Side-chain replacements in a nanobody against a TrmH family RNA methyltransferase

The target is a TrmH family RNA methyltransferase from Turicimonas muris.

Target sequence: MSQLHASSIKHYEFSQSVFNKVCPVEESAGILCLIRIPSEPEIPQDSDWVFLDDVQDPGNVGTIARSSLASDVSNLAVSKNSAYPWSPKVLRAGMGAHFRMRIFTSLFLEDIKEQTKNVCLVADARGGQSLFNSLWGENGQRTIWVFGNEGQGVSEDTLKLSDKRLIIPLNPAVESLNVAMAATVCLFEQKRRREA

Starting nanobody, numbered sequentially along the chain: QVQLQESGGGLVQAGGSLRLSCAASGSIFGIDIMGWYRQAPGKQRELVAHSSSSGSTKYADSVKGRFTISRDNAKNTVYLQMNSLKPEDTAVYYCNADKRYFNGGSADYWGQGTQVTVSS

Computed backbone of the complex, before any changes:
Amino acid sequence: MSQLHASSIKHYEFSQSVFNKVCPVEESAGILCLIRIPSEPEIPQDSDWVFLDDVQDPGNVGTIARSSLASDVSNLAVSKNSAYPWSPKVLRAGMGAHFRMRIFTSLFLEDIKEQTKNVCLVADARGGQSLFNSLWGENGQRTIWVFGNEGQGVSEDTLKLSDKRLIIPLNPAVESLNVAMAATVCLFEQKRRREA
Amino acid sequence: QVQLQESGGGLVQAGGSLRLSCAASGSIFGIDIMGWYRQAPGKQRELVAHSSSSGSTKYADSVKGRFTISRDNAKNTVYLQMNSLKPEDTAVYYCNADKRYFNGGSADYWGQGTQVTVSS
């Protein structure tokens, strides 16, 4: 607090009881910041994407955002009915990743495919080629990774846009992974291949 | 709450045109994607067209080239220009709006529907 008081940054001090009423999280460090949501950026060329198709849980969206940035994929788009990336719950789960990413809430997957010409890779537990044993992203080809609804998976309309469907091979006793875990495996397999 | 009011439906001969309108009112902050779905008797509701506030559009394959979605953001109104209508376009057309809430959730809002009937 003393360093904050010496700065030109506008700040307010609240009693503990008032702070608890305005704070969006149950346990906090006792500081709350008000920020402007960044304007949506222009669609970049020559970069990789994650597209979320109806991922409704804020925890999953934020975790995927963090895993995307950690794997050098800095463009995140979310579909209609996905959790809002700039909400407090998604920001908390993302652990600050949003501020180093390009976040899109008003794009359709068709826009990304048409404008970037990236290969569209759908991760779908219902079928596809092995993530580990198939060819994708060859010669540094840029990608769009698509992950879907926690219960229903990727929509049929989104599947029609896929260039390749990929599945993570699992022990047969397990039907699927949580979508954020699946995304992390896919994104880091891409990173592994590019660093090999 | 969001209210959606459709207008412009009716009876039209095959090959003809109609223009549907949908105006959003009420708590409209956070609305981004608006569009149209349709439902023919005995069938599931299907997407016809979406428009985002940034101008992106998406169309069902069955209507590409014949239908055009447009939007007046100042009036919170979306339009569907339907040209070269066919009997298979006969359906109830529903306006839809996706509202995103600051708490991270989202909700769909639906209009009451407007009947479009295309006769041979």

All structures and binding outcomes described here are computed predictions, not experimental measurements.

The first mutant combines R100S, S106L and D108E in CDR3 of the starting nanobody, which serves as the baseline. Arg100 hydrogen-bonds to the backbone of target Ser79 and Thr105 and rests against Tyr84. The nanobody's Ser106 bonds to the backbone of target Asn81, and its Asp108 forms a salt bridge with target Lys80. These replacements are predicted to make the binder less potent, and no reliable bound structure emerges. Serine probably cannot match the reach of arginine, and leucine has no hydroxyl, but the three effects cannot be separated.

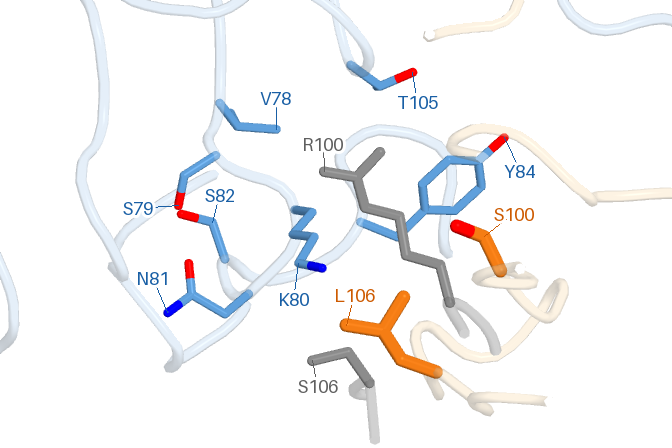
R100S and S106L near target Ser79, Asn81, Tyr84 and Thr105, with old side chains in gray, new ones in orange and target residues in blue. In every panel, a dashed line is a polar contact in that particular model; the text follows the consensus of the predictions, so the two can differ.

R100Y alone exchanges the arginine that links target Ser79, Tyr84 and Thr105 for an aromatic residue. The predicted result is poorer binding, with no well-defined complex. Tyrosine could in principle pack against Tyr84, but its single hydroxyl is probably a poor substitute for a flexible guanidinium group that donates several hydrogen bonds.

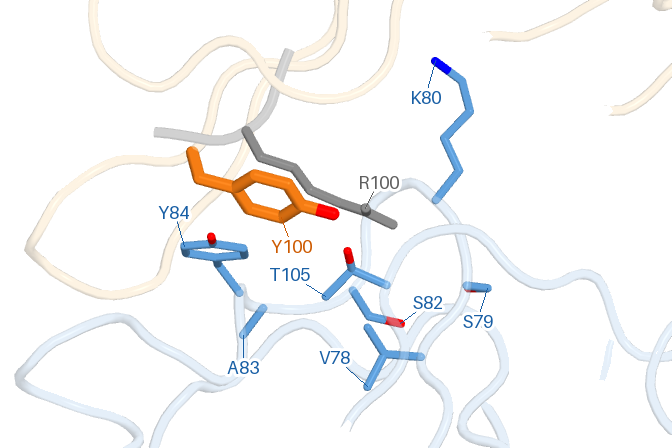
R100Y beside target Ser79, Tyr84 and Thr105.

The next mutant carries I33M in CDR1 with H50F and K58T in CDR2. Ile33 and His50 both lie against target Lys80 and Phe108, while Lys58 touches Phe108 and pairs with Glu110. This mutant is expected to bind more loosely than the baseline, and its placement is uncertain. Threonine cannot keep the salt bridge, and the other replacements may disturb the fit around Phe108.

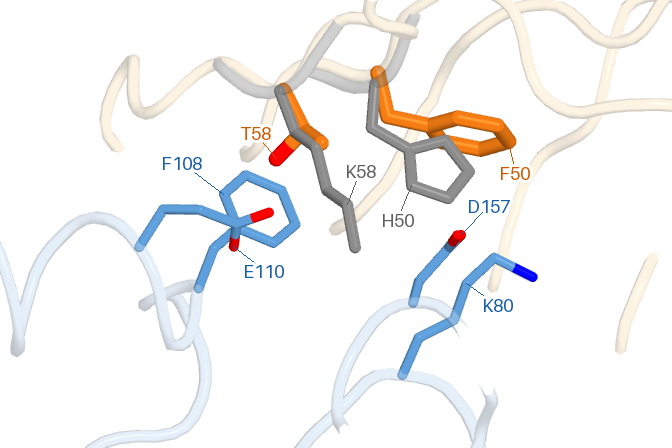
K58T and H50F overlaid on the baseline pose, near target Lys80, Phe108 and Glu110.

S52A, N96I and N103F each replace a polar side chain with a nonpolar one. Ser52 in CDR2 bonds to the backbone of target Ser106. In CDR3, Asn96 bonds to target Lys80, and Asn103 only grazes Ser87 and Lys89. The trio may render the binder less potent, and the prediction settles on no clear complex. Losing two hydrogen-bonding groups is a plausible cause.

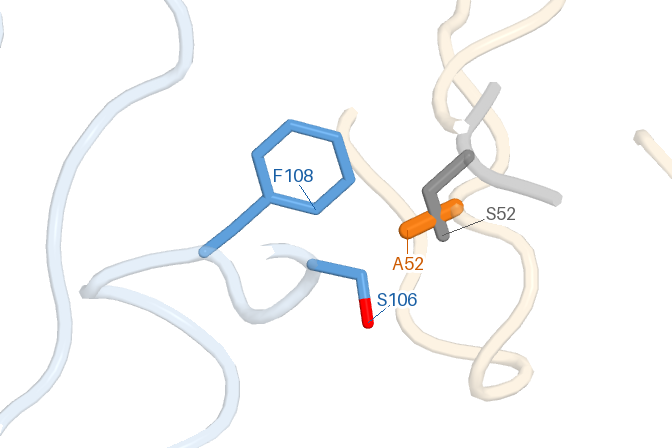
S52A beside target Ser106 and Phe108.

N96E, D98S and R100Q alter three CDR3 residues: Asn96 and Asp98 meet target Lys80, and Arg100 reaches Ser79, Tyr84 and Thr105. The computed verdict is weaker binding, without a dependable structure. Glutamate might seem a natural partner for Lys80, but any such benefit may be outweighed by the loss of the arginine, whose replacement was already costly on its own.

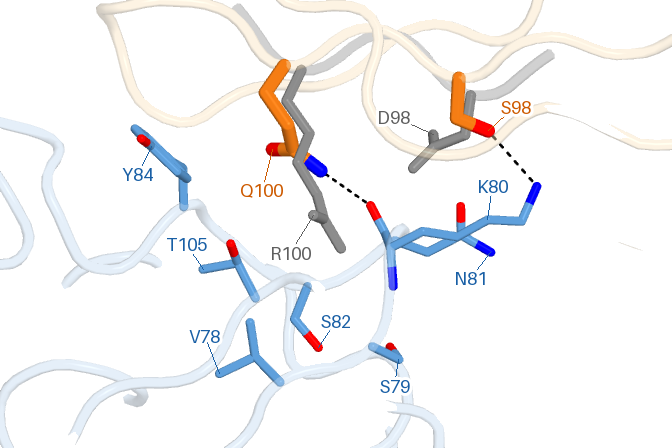
R100Q and D98S near target Ser79, Lys80, Tyr84 and Thr105.

D32N removes the charge from a CDR1 residue that hydrogen-bonds to target Ser106, and T57A trims a CDR2 residue that brushes target Phe108. The mutant is predicted to bind about as tightly as the baseline and is not kept. Asn32 retains the bond to Ser106 and adds one to the backbone of Thr105, while Ala57 stays marginal. Neither the charge at 32 nor the threonine side chain appears essential.

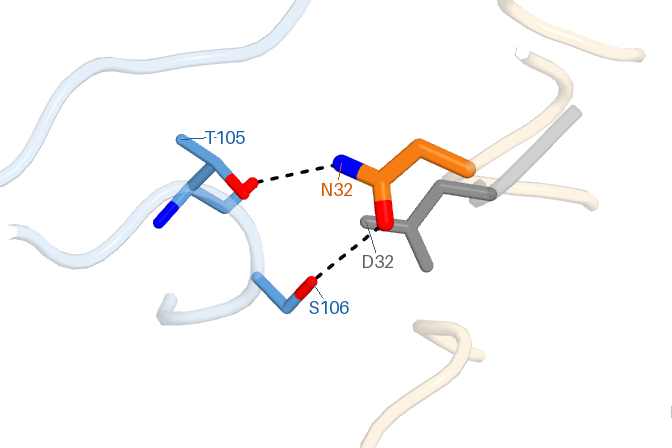
D32N beside target Thr105 and Ser106.

K58R, F102Y and G104V come next. Lys58 meets target Phe108 and Glu110, Phe102 in CDR3 lies on target Pro88, and Gly104 makes a backbone-to-backbone hydrogen bond with target Tyr84. Together they are expected to lower potency, and the binder finds no convincing position. Two of the replacements are conservative, so suspicion falls on valine, which may restrict a loop conformation open to glycine, although it is not tested alone.

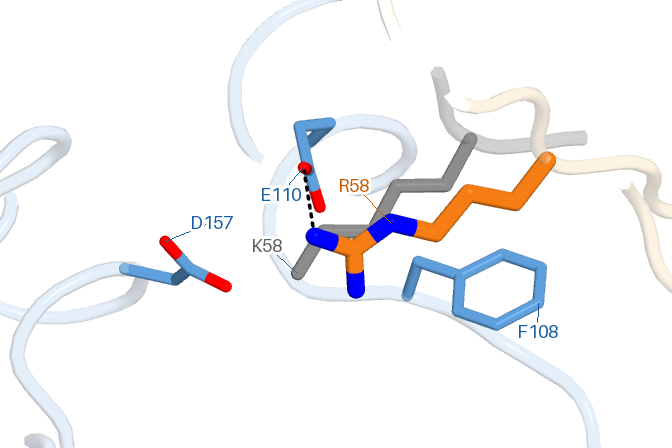
K58R near target Phe108 and Glu110.

N96Y puts a large ring in place of the small amide that hydrogen-bonds to target Lys80. The prediction is for poorer binding, with the complex left unresolved. Tyrosine may be too bulky for this site at the base of CDR3, or may hold its polar group in the wrong place.

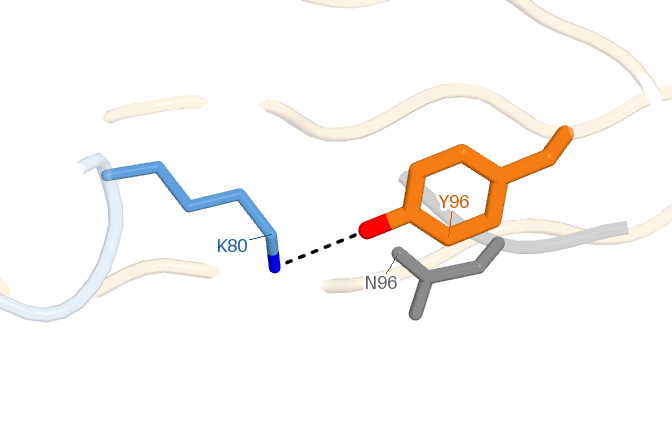
N96Y beside target Lys80.

D32Q replaces the aspartate that bonds to target Ser106 with a longer, neutral amide. The resulting nanobody is modelled as a looser binder than the baseline, with no trustworthy pose. Since the mutant containing asparagine here held its ground, loss of charge alone is an unlikely cause, and the contacts offer no further explanation.

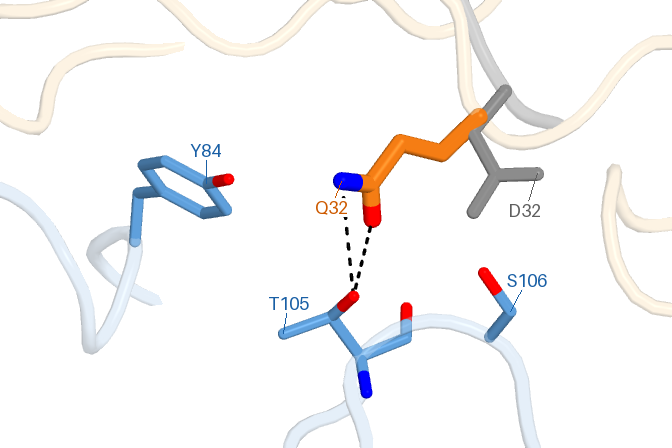
D32Q near target Tyr84, Thr105 and Ser106.

S52D, S56T and T57I all fall in CDR2. Ser52 bonds to the backbone of target Ser106, Ser56 lies against target Phe108 and bonds to Asp111, and Thr57 skims Phe108. These replacements may leave the binder less potent, and its docking becomes uncertain. The two serines possibly occupy spaces too close to the target for a carboxylate or an added methyl group.

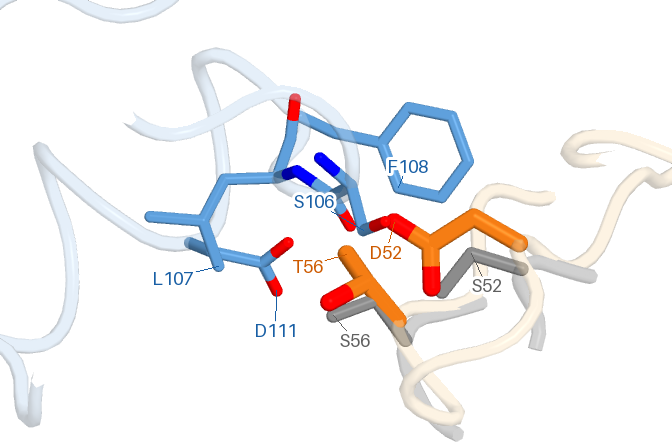
S56T and S52D overlaid on the baseline pose, near target Ser106, Phe108 and Asp111.

S52R and K58L change the serine at the target's Ser106 backbone and the lysine that pairs with target Glu110. The computed outcome is poorer binding, again without a reliable complex. Arginine may crowd the serine's site and leucine cannot form a salt bridge, so either could be responsible.

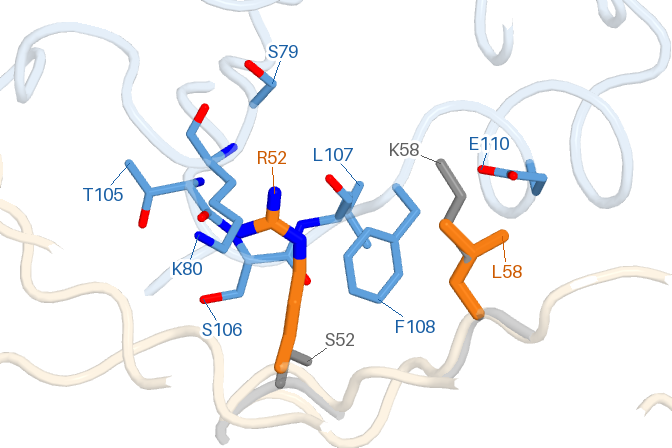
K58L and S52R overlaid on the baseline pose, near target Ser106, Phe108 and Glu110.

S54I places a branched hydrocarbon in CDR2, where Ser54 hydrogen-bonds to the backbone of target Ser106. This mutant is predicted to bind far more tightly and becomes the new baseline. Ile54 gives up the hydrogen bond and instead packs against target Glu40 and Ser106. Even polar residues offer carbon atoms to pack against, and covering them is probably worth more here than a bond that water can also supply.

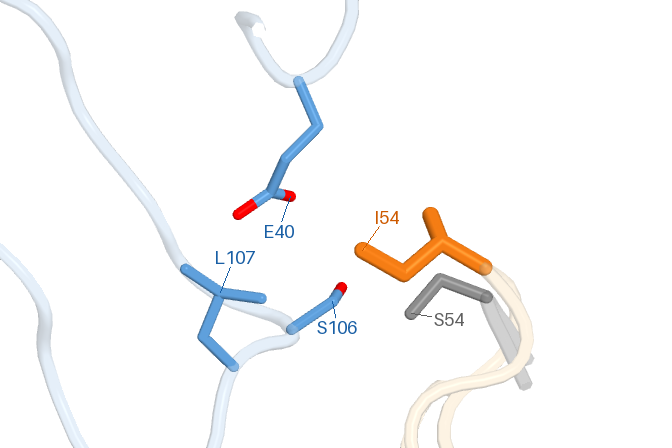
S54I beside target Glu40, Ser106 and Leu107.

S51A and S56D are made in the S54I background. Ser51 has no persistent contact with the target, whereas Ser56 touches Phe108 and hydrogen-bonds to Asp111. The pair is expected to make the binder much less potent, and no clear bound structure remains, so it is set aside. Aspartate at 56 would face the like charge of target Asp111, a likely source of repulsion, though S51A could also affect the loop's shape.

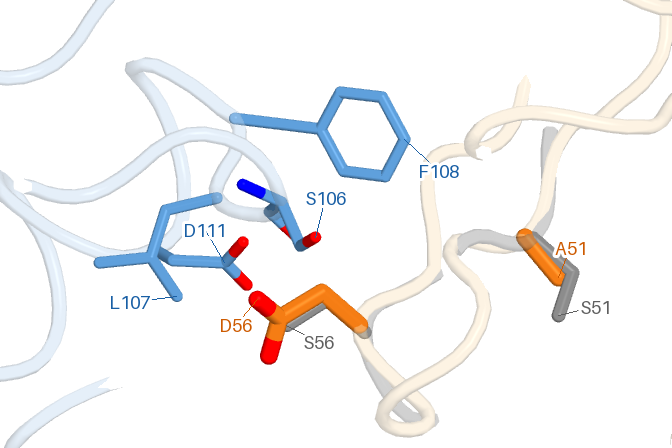
S56D and S51A overlaid on the baseline pose, near target Phe108 and Asp111.

H50L replaces the histidine that lies against target Lys80 and Phe108. Predicted binding is essentially unaffected, and the baseline stands. Leu50 touches only Phe108. Nearby, Ile54 and Ser56 gain contact with target Leu107, and Ser56 bonds to the Phe108 backbone. CDR3, however, loses the packing of Arg100 on target Thr105, the bond from Gly104 to Tyr84 and the salt bridge from Asp108 to Lys80. Gains in one loop seem to offset losses in the other.

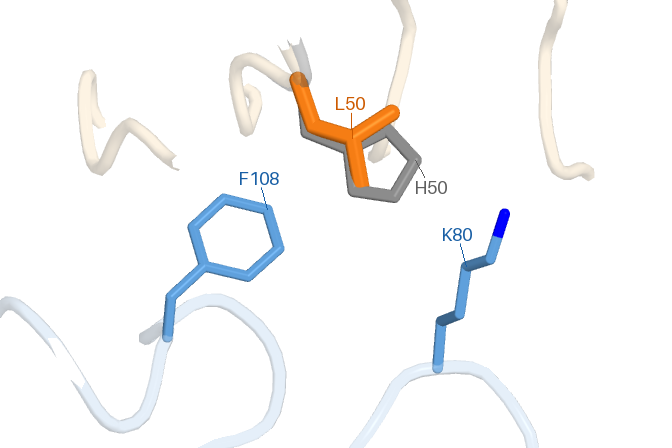
H50L beside target Lys80 and Phe108.

H50L is then combined with D32E and D98F. In the baseline, Asp32 bonds to target Ser106, His50 meets Lys80 and Phe108, and Asp98 lies against Lys80 and bonds to the Asn81 backbone. This mutant is modelled as a tighter binder and becomes the baseline, with all three replacements retained. Glu32 only skims target Tyr84, Thr105 and Ser106, Leu50 rests on Phe108, and Phe98 packs against Lys80. The extra CDR2 contacts with Leu107 and Phe108 return, while Arg100 loses its hold on Thr105 and Phe102 leaves Pro88. A ring against the lysine's hydrocarbon stem may be favorable. Since H50L alone was neutral, D32E, D98F or their combination with it probably supplies the gain.

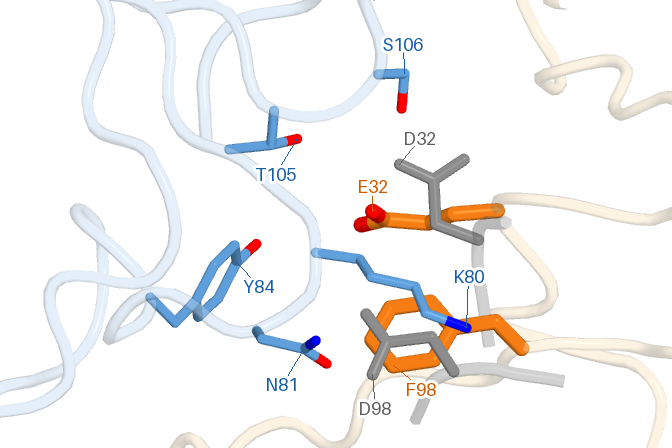
D98F and D32E near target Lys80, Asn81, Thr105 and Ser106.

G55P and S56L alter adjacent CDR2 residues. Gly55 lies at the fringe of target Asp111, and Ser56 packs against Leu107 and Phe108 while bonding to the Phe108 backbone and to Asp111. They may render the binder far less potent, leaving no credible complex, and are not kept. Proline could distort the turn, and leucine lacks the serine's hydroxyl. Added hydrophobic bulk apparently does not suit every part of this loop.

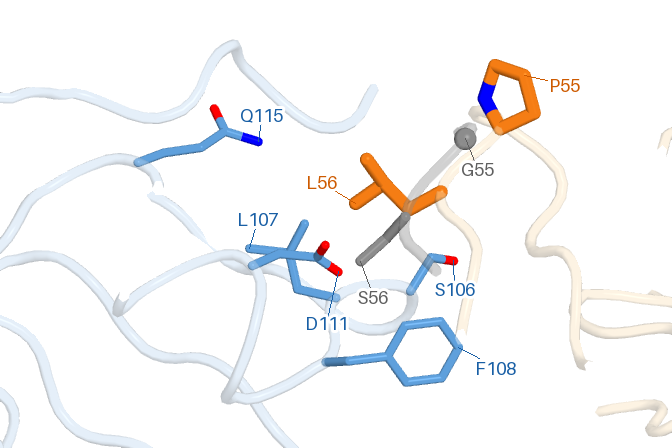
S56L and G55P near target Leu107, Phe108 and Asp111.

K58L, N96E and R100M are tried together. In the current baseline, Lys58 packs against target Phe108 and Glu110, Asn96 only just reaches Lys80, and Arg100 rests on Tyr84. The prediction is much poorer binding with no settled pose, so the baseline is unchanged. Leucine and methionine keep some hydrocarbon, but the mutant loses two positive charges and gains a negative one. This may be unfavorable near the acidic Glu110, and it fits the earlier losses involving these positions.

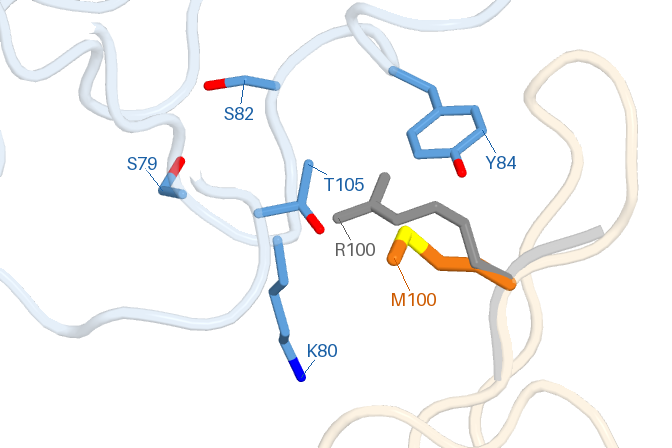
R100M overlaid on the baseline pose, near target Ser79, Tyr84 and Thr105.

S53D and T57R introduce opposite charges into CDR2. Ser53 makes only glancing contact with target Ser106, and Thr57 bonds through its backbone to target Asp111. The mutant is predicted to bind more tightly than the baseline, and both replacements are kept. Asp53 hydrogen-bonds to Ser106, while Arg57 preserves the backbone bond without forming a salt bridge. Glu32 now bonds to target Thr105, and Arg100 regains its bond to that residue's backbone. A fuller hydrogen-bond network is a plausible reason, but neither replacement is tested alone.

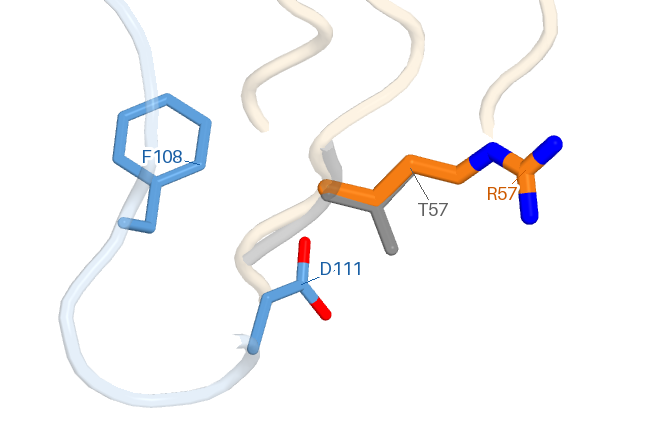
T57R beside target Phe108 and Asp111.

This mutant is the best design overall. It carries D32E, H50L, S53D, S54I, T57R and D98F, has a confidently modelled interface, and is predicted to bind far more strongly than the starting nanobody.

Final sequence: QVQLQESGGGLVQAGGSLRLSCAASGSIFGIEIMGWYRQAPGKQRELVALSSDIGSRKYADSVKGRFTISRDNAKNTVYLQMNSLKPEDTAVYYCNAFKRYFNGGSADYWGQGTQVTVSS

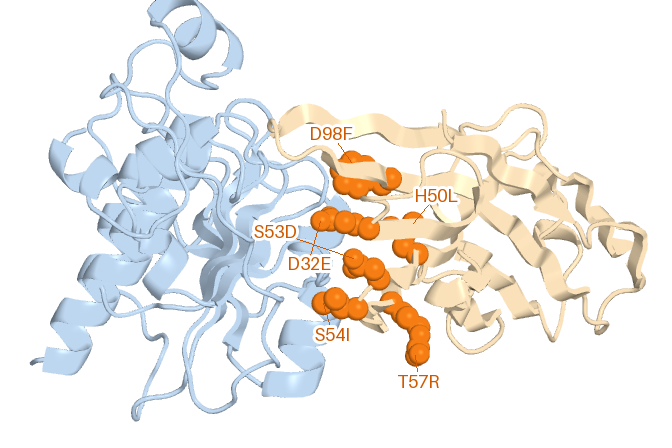
The whole final complex, with the target in pale blue, the binder in pale orange and the side chains that differ from the start as orange spheres.

The predictions favor a binder that covers the target's loop from Thr105 to Phe108 and the neighboring Lys80. The clearest gain comes from isoleucine at binder position 54, against target Glu40, Ser106 and Leu107. Nonpolar side chains also suit positions 33, 50 and 98, which surround target Phe108 and Lys80, although histidine serves about as well as leucine at 50.

Around this packing, the predictions favor specific polar partners. Small hydroxyl-bearing residues at 52 and 56 bond to target Ser106, Phe108 and Asp111, and arginine at 100 reaches the backbone of Ser79 and Thr105 beside Tyr84. The best design also uses Glu32 and Asp53 to bond to target Thr105 and Ser106, though Glu32 sits near the like charge of Glu40. Its salt bridges join binder Lys58, Asp108 and framework Asp61 to target Glu110, Lys80 and Lys160, respectively. Position 57 bonds through its backbone and accepts side chains as different as alanine and arginine.

On the evidence of single replacements, the predictions disfavor tyrosine at 96 or 100 and glutamine at 32. Less certainly, because the evidence comes from combined replacements, they argue against altering Ser52, Ser56 or Lys58, replacing Gly55 or Gly104 with more constrained residues, and placing a carboxylate opposite target Asp111.